Researcher: The target is a DNA-binding transcriptional ArsR family regulator from Sphingomonadaceae.

Target sequence: MEPTLQIDTLAALANETRLSVYRALKAAGPNGLAAGALASELSIAPNSLSNHLGILTRAGVVARRRHGRSIIYSANPDRVRALAKLLVDS

Starting minibinder: SKQRKKYVKEIRKKFKSMSPETLLDLAEIYKDLMREQIKKAKSKEAQKLFRASAKLVRMIIDILRENGNTKEADELEKELNELIRELEEKLQ

Predicted complex (target, then binder):
Amino acid sequence: MEPTLQIDTLAALANETRLSVYRALKAAGPNGLAAGALASELSIAPNSLSNHLGILTRAGVVARRRHGRSIIYSANPDRVRALAKLLVDS
Amino acid sequence: SKQRKKYVKEIRKKFKSMSPETLLDLAEIYKDLMREQIKKAKSKEAQKLFRASAKLVRMIIDILRENGNTKEADELEKELNELIRELEEKLQ
């Protein structure tokens, strides 16, 4: 991924609600959470959560997967680490 | 390097556009990454990522201080220093 795209991915995290979503999914671990559980935990309207999950997923900071009949979301900490990696001396 | 200096400048510019509340929330994310890397302290890759994450938190501290959010910056700096000390203790 181009370095400027990594810096622009900060825009997905530069929102109080989206940071709360990311942190809740990070805390849930690799098993993640379904959208309904996430909406309930954060007291967020489902349509608003769906929009935020879309932004986070398109930026790659959240992953989604099908587990049975459910869609499960999980944090992708590798994408968050990518910004710090721009500063690593080789 | 000139490339790293360019990236630092671009990241700082982006952070300057953010509210203090958003900056503190971002700092929490990078502190969490630092805690994860402490668990892997013997790994050179983990040590490098820890130091890089610390640089990002330091940038946030500097911007909070520049914007007059000195109390928040001081508290975040105390937390950052604790994490650095924790890594150093693990490496002894």
């Amino acid at each position: 991924m181009e370095p400027t795209l990594q810096i622009d991915t900060l825009a997905a995290l530069a929102n109080e609600t989206r940071l709360s979503v990311y942190r809740a999914l990070k805390a849930a671990g690799p098993n993640g959470l379904a959208a309904g559980a996430l909406a309930s935990e954060l007291s967020i309207a489902p349509n608003s959560l769906s929009n935020h999950l879309g932004i986070l997923t398109r930026a790659g900071v959240v992953a989604r997967r099908r587990h049975g009949r459910s869609i499960i979301y999980s944090a992708n900490p590798d994408r968050v680490r990518a910004l710090a990696k721009l500063l690593v001396d080789s | 390097s000139k490339q790293r200096k360019k990236y630092v400048k671009e990241i700082r510019k982006k952070f300057k556009s953010m509210s203090p509340e958003t900056l503190l929330d971002l700092a929490e994310i990078y502190k969490d990454l630092m805690r994860e890397q402490i668990k892997k302290a013997k790994s050179k890759e983990a040590q490098k990522l820890f130091r890089a994450s610390a640089k990002l938190v330091r940038m946030i501290i500097d911007i909070l201080r520049e914007n007059g959010n000195t109390k928040e910056a001081d508290e975040l700096e105390k937390e950052l220093n604790e994490l650095i000390r924790e890594l150093e203790e693990k490496l002894q």

Modeller: None of these binders has been made or tested, so all structures and effects on binding are predictions.

Researcher: The first swap is binder Lys14 to Met, in helix 1. The lysine rests against target Ile7 and Leu10. What happens?

Modeller: Predicted binding is reduced, so the starting design remains the parent. Methionine adds target Ala11, but binder Arg4 and Ala52 lose their packing with target Leu87, and binder Glu10 leaves target Ile7. Those losses may outweigh the gain.

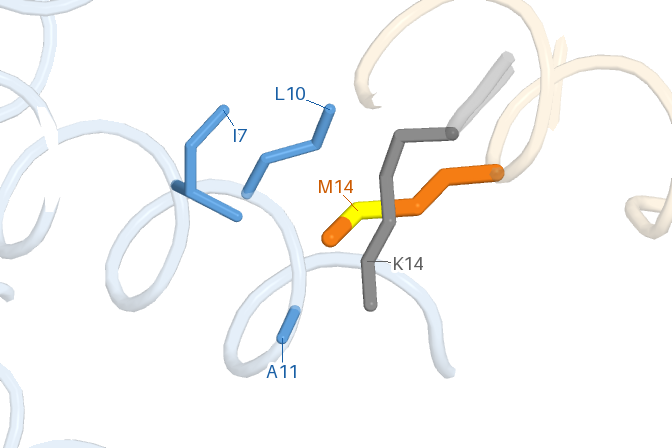
Binder Lys14 to Met, with the old side chain gray, the new one orange, and target Ile7, Leu10 and Ala11 blue. These views use one predicted model apiece and draw its polar contacts as dashes; the description keeps to bonds found in a majority of the models.

Researcher: What about Val8 to Ala, also in helix 1? The valine only grazes target Leu87.

Modeller: This design is expected to be a stronger binder and becomes the parent. Alanine hardly reaches Leu87 either, while binder Asp32 gains a salt bridge to target Arg23. A smaller side chain may let the helices settle better against the target.

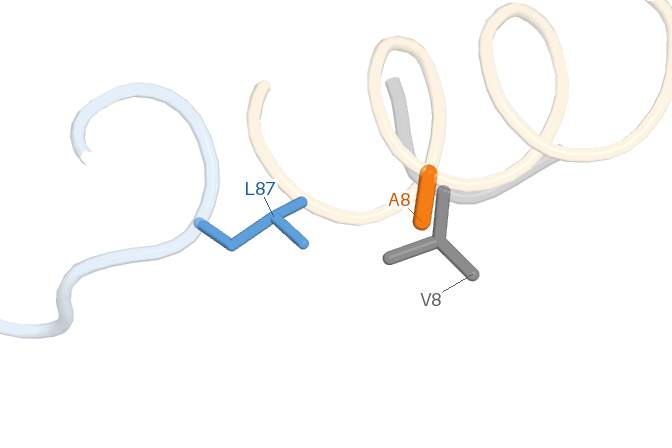
Binder Val8 to Ala, beside target Leu87.

Researcher: In helix 3, binder Leu49 lies against target Arg81. How does Leu49 to Ile fare?

Modeller: It is predicted to bind worse, so leucine stays. Isoleucine keeps Arg81 and also reaches target Lys85, which leaves the decline unexplained by the contacts.

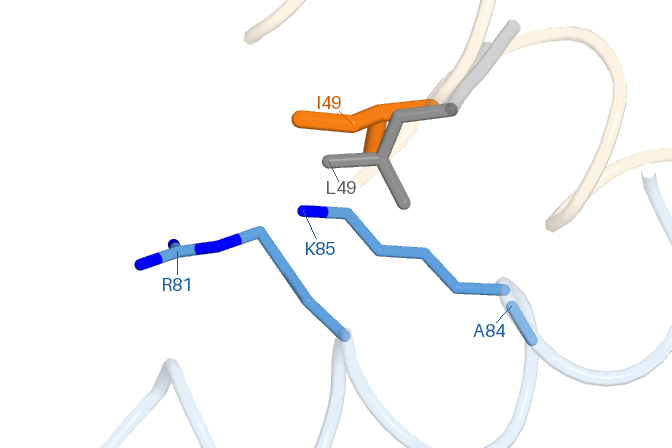
Binder Leu49 to Ile, with target Arg81, Ala84 and Lys85.

Researcher: Next come Tyr30 to Phe and Ala52 to Tyr together. Tyr30, in helix 2, touches target Val80 and hydrogen-bonds to its backbone. Ala52, in helix 3, meets target Ala84 and Val88.

Modeller: Predicted binding is greatly reduced, and neither swap is kept. Phe30 contacts target Leu83 and lacks the hydroxyl for that hydrogen bond, while Tyr52 puts a large ring against the residues alanine touched. The missing bond, crowding or both could be responsible.

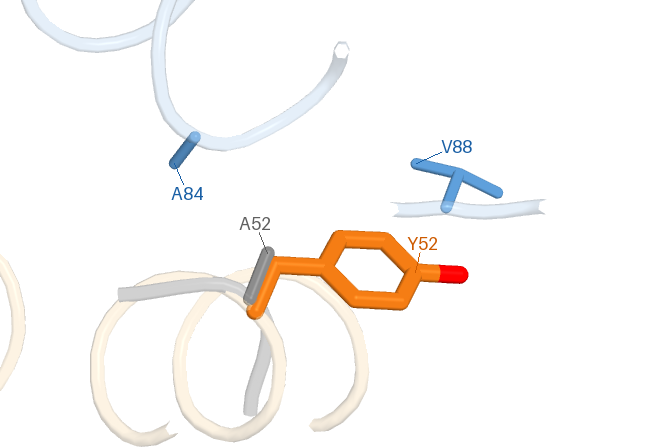
Binder Ala52 to Tyr, with target Ala84 and Val88.

Researcher: And Glu28 to Ala? This helix 2 glutamate lies along target Arg23 and forms a salt bridge with it.

Modeller: Predicted binding is essentially unchanged, and the parent stands. Alanine scarcely reaches Arg23, suggesting that this bridge adds little, perhaps because binder Asp32 pairs with the same arginine.

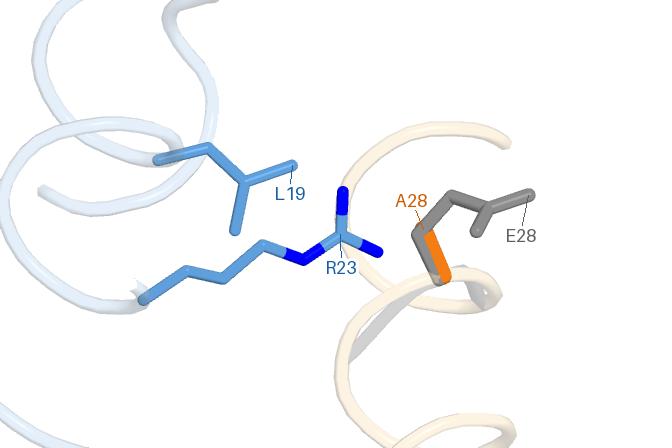
Binder Glu28 to Ala near target Leu19 and Arg23, with the old binder overlaid on the new pose.

Researcher: Farther along helix 2, Glu36 forms salt bridges with target Lys26 and Arg81. What does Glu36 to His do?

Modeller: It is predicted to destabilize the complex, so glutamate stays. Histidine finds no lasting partner, and the bridges from binder Glu28 and Asp32 to target Arg23 also disappear. A mostly neutral ring probably cannot replace a negative charge between these basic residues.

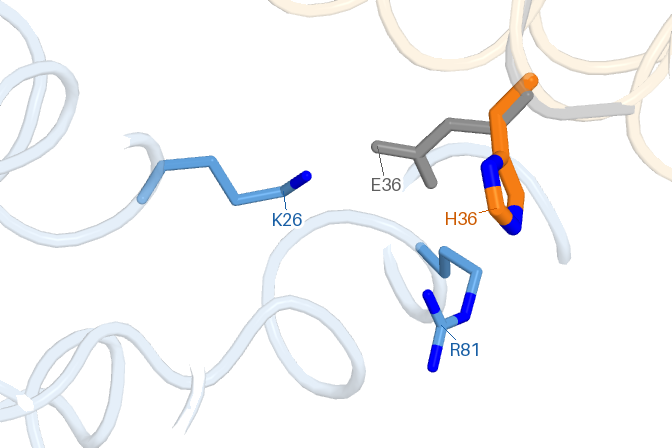
Binder Glu36 to His, with target Lys26 and Arg81.

Researcher: How about Asp25 to Leu, in helix 2, where the aspartate sits against target Leu19?

Modeller: Predicted binding is improved, making this the parent. Leucine contacts target Ala14 and Asn15, and binder Leu26 and Tyr30 now reach target Leu10. This largely nonpolar patch probably suits leucine better than a carboxylate, which is costly to strip of water.

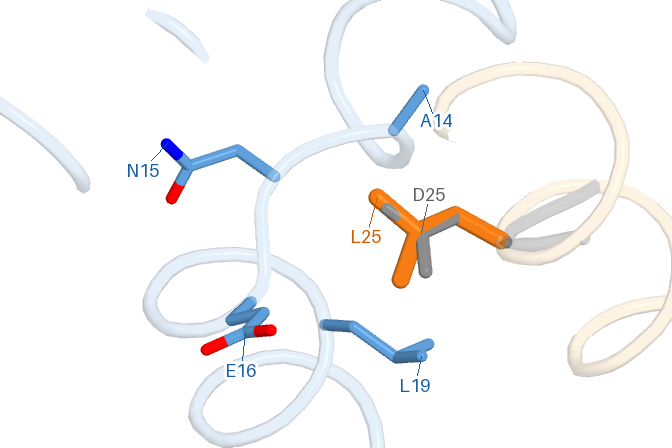
Binder Asp25 to Leu near target Ala14, Asn15, Glu16 and Leu19, with the old binder overlaid on the new pose.

Researcher: Now take Tyr7 to Asp with Asp32 to Arg. Binder Tyr7, in helix 1, leans on target Pro3 and Leu86, and Asp32, in helix 2, pairs with target Arg23.

Modeller: The design is expected to be a far weaker binder and is dropped. It has no reliably predicted placement, so its contacts cannot be read. Charge beside a nonpolar patch and repulsion between arginines are both plausible causes.

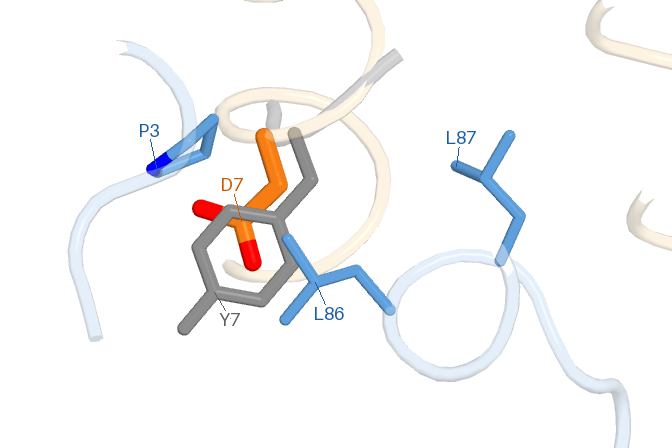
Binder Tyr7 to Asp near target Pro3, Leu86 and Leu87, with the variant overlaid on the earlier design's pose.

Researcher: What does Lys14 to Met do in this parent, where the lysine touches target Ile7 and forms a salt bridge with target Asp8?

Modeller: Predicted binding stays about level, so lysine remains. Methionine lies across target Ile7, Leu10 and Ala11, and the added nonpolar contact may roughly offset the lost bridge.

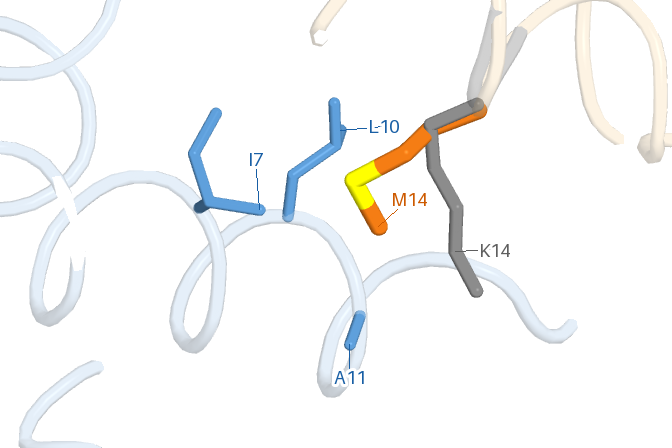
Binder Lys14 to Met near target Ile7, Leu10 and Ala11, with the old binder overlaid on the new pose.

Researcher: Consider Arg4 to Val with Ile29 to Val. Arg4, in helix 1, contacts target Leu87 and bridges to target Asp89. Ile29, in helix 2, touches target Leu13 and Val80.

Modeller: Together they are predicted to stabilize the complex, and both carry forward. Val4 retains Leu87, Val29 meets target Tyr22, Arg23 and Val80, and binder Lys55 gains target Leu87. Smaller side chains may allow a closer fit, though neither swap can be credited alone.

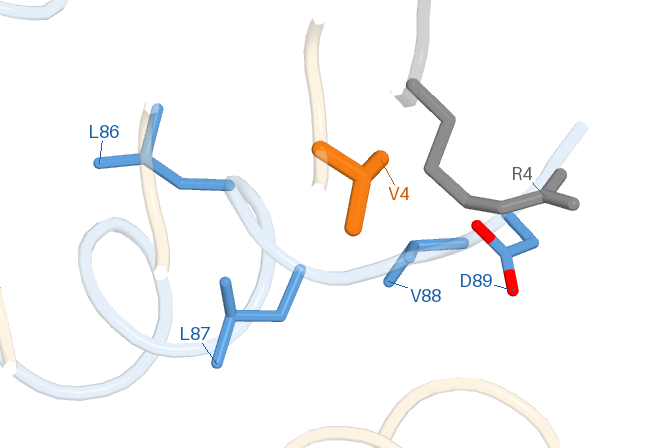
Binder Arg4 to Val, with target Leu86, Leu87, Val88 and Asp89.

Researcher: What of Lys14 to Leu with Leu25 to Asp? Here Lys14 touches target Leu10, and Leu25 touches target Glu16 and Leu19.

Modeller: This design is predicted to bind much worse and is set aside. Leu14 contacts target Leu10 and Ala11, while Asp25 keeps only Leu19. The earlier result at position 25 makes the returning aspartate a likely cause, but Leu14 may contribute.

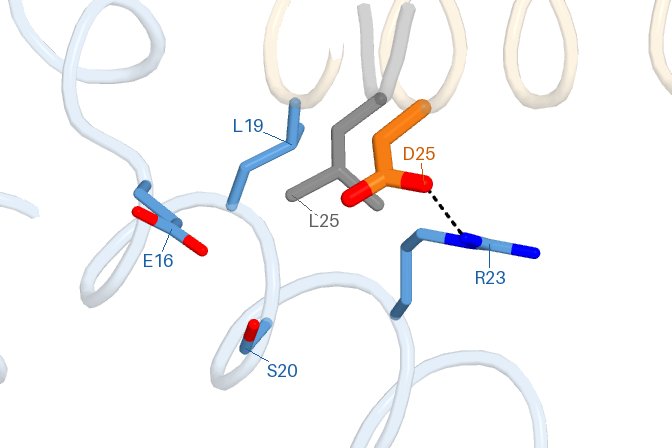
Binder Leu25 to Asp, with target Glu16, Leu19, Ser20 and Arg23.

Researcher: And Lys14 to Met alone, now that the lysine rests on target Leu10?

Modeller: There is little change in predicted binding, and the parent is retained. Methionine again spans target Ile7, Leu10 and Ala11, so wider nonpolar contact here seems to bring no net benefit.

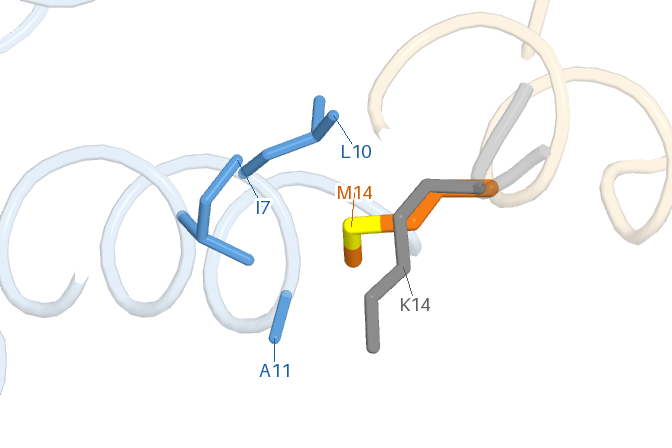
Binder Lys14 to Met, with target Ile7, Leu10 and Ala11.

Researcher: Another design pairs Tyr7 to Ile with Leu49 to Lys. The tyrosine contacts target Pro3 and Leu86, and the leucine contacts target Arg81.

Modeller: It is expected to be a weaker binder, so both swaps are discarded. Isoleucine keeps the tyrosine's partners, but Lys49 leaves Arg81 and merely brushes target Val88. A positive charge may be unwelcome near target Arg81 and Lys85, although the swaps' effects cannot be separated.

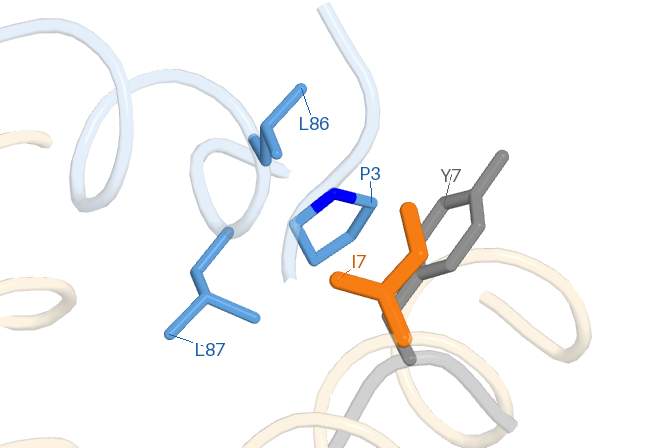
Binder Tyr7 to Ile near target Pro3, Leu86 and Leu87, with the old binder overlaid on the new pose.

Researcher: In helix 1, Ile11 sits against target Leu83 and Leu87. What follows from Ile11 to Thr?

Modeller: The design is predicted to bind better and becomes the parent. Threonine hydrogen-bonds to target Gln6 and touches target Leu10, while binder Tyr7 gains packing and a backbone hydrogen bond with Gln6. A small polar residue probably works because its hydroxyl finds a partner.

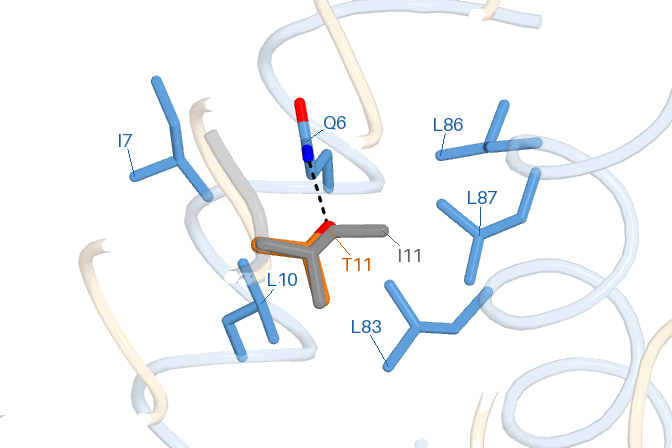
Binder Ile11 to Thr, with target Gln6, Ile7, Leu10, Leu83, Leu86 and Leu87.

Researcher: How does Val29 to Phe fare? The valine currently meets target Tyr22 and Arg23.

Modeller: Predicted binding is sharply reduced, so valine stays. The ring reaches target Leu13, Tyr22 and Val80, but binder Thr22 loses target Asn15, binder Leu25 loses target Arg23, and binder Tyr7 loses its bond to target Gln6. The extra bulk may disturb the fit elsewhere.

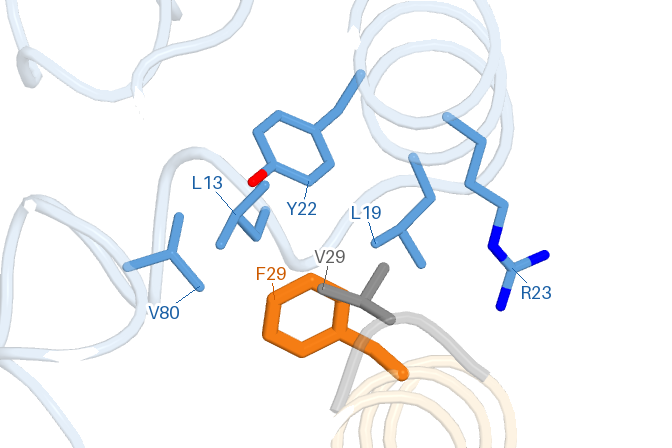
Binder Val29 to Phe, with target Leu13, Leu19, Tyr22, Arg23 and Val80.

Researcher: What about Glu28 to Ala in this parent, where glutamate touches target Arg23 without a salt bridge?

Modeller: Predicted binding is about the same, and the swap is not adopted. Alanine makes only glancing contact with Arg23, again suggesting that this position contributes little.

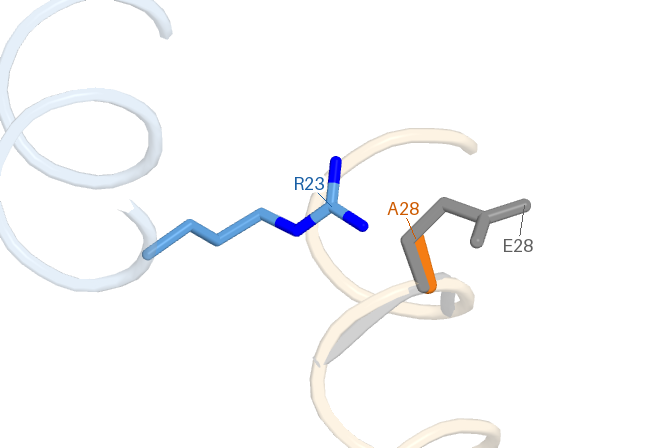
Binder Glu28 to Ala, beside target Arg23.

Researcher: Binder Ala8 is just within reach of target Leu87. What happens with Ala8 to Met?

Modeller: It is predicted to destabilize the complex severely, so alanine stays. Methionine does press against Leu87, but the binder shifts. Its Ser1 and Val4 lose their interactions with target Asp89, and its Tyr7 loses the bond to target Gln6. Alanine outperforms both valine and methionine, which suggests that space here is tight.

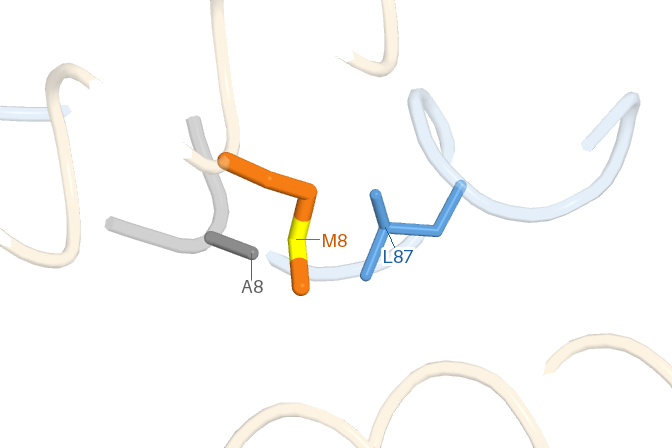
Binder Ala8 to Met, beside target Leu87.

Researcher: And Leu33 to Lys, in helix 2, where the leucine lies along target Arg81?

Modeller: That design is expected to be a much weaker binder and is not kept. No dependable bound arrangement emerges. Leucine probably suits the hydrocarbon stretch of the arginine, whereas lysine would bring like charges together.

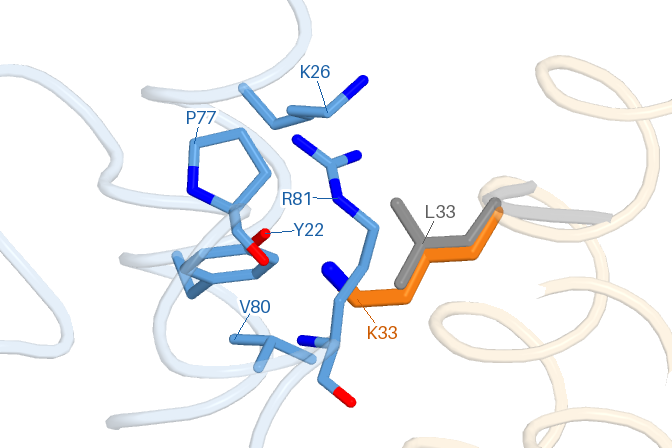
Binder Leu33 to Lys near target Tyr22, Lys26, Pro77, Val80 and Arg81, with the variant overlaid on the earlier design's pose.

Researcher: Which design is best overall?

Modeller: The one combining Arg4 to Val, Val8 to Ala, Ile11 to Thr, Asp25 to Leu and Ile29 to Val. It is predicted to bind far better than the start, with a confidently modelled interface.

Final sequence: SKQVKKYAKETRKKFKSMSPETLLLLAEVYKDLMREQIKKAKSKEAQKLFRASAKLVRMIIDILRENGNTKEADELEKELNELIRELEEKLQ

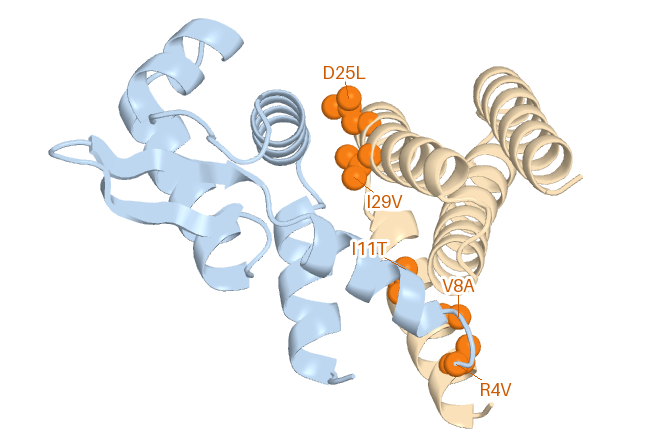
The final complex, with the target pale blue, the binder pale orange and side chains that differ from the start as orange spheres.

Researcher: What does this target want from a binder?

Modeller: Along binder helix 2, the predictions favor leucine at 25 beside target Leu19, a nonpolar residue at 33 against target Arg81, and an acid at 36 between target Lys26 and Arg81. In helix 1, they favor a small residue at 8 and threonine at 11 to hydrogen-bond with target Gln6. In helix 3, they favor leucine at 49.

Paired swaps give less certain support to binder Val4 near target Leu87, Tyr7 against target Leu86, Val29 beside target Tyr22, Tyr30 bonded to the backbone of target Val80, and Ala52 against target Ala84.

Binder position 28 tolerates alanine, and methionine at 14 brings no predicted gain. The predictions argue against bulk at 8 and 29, aspartate at 25, and positive charge facing the target's basic patch around Arg81.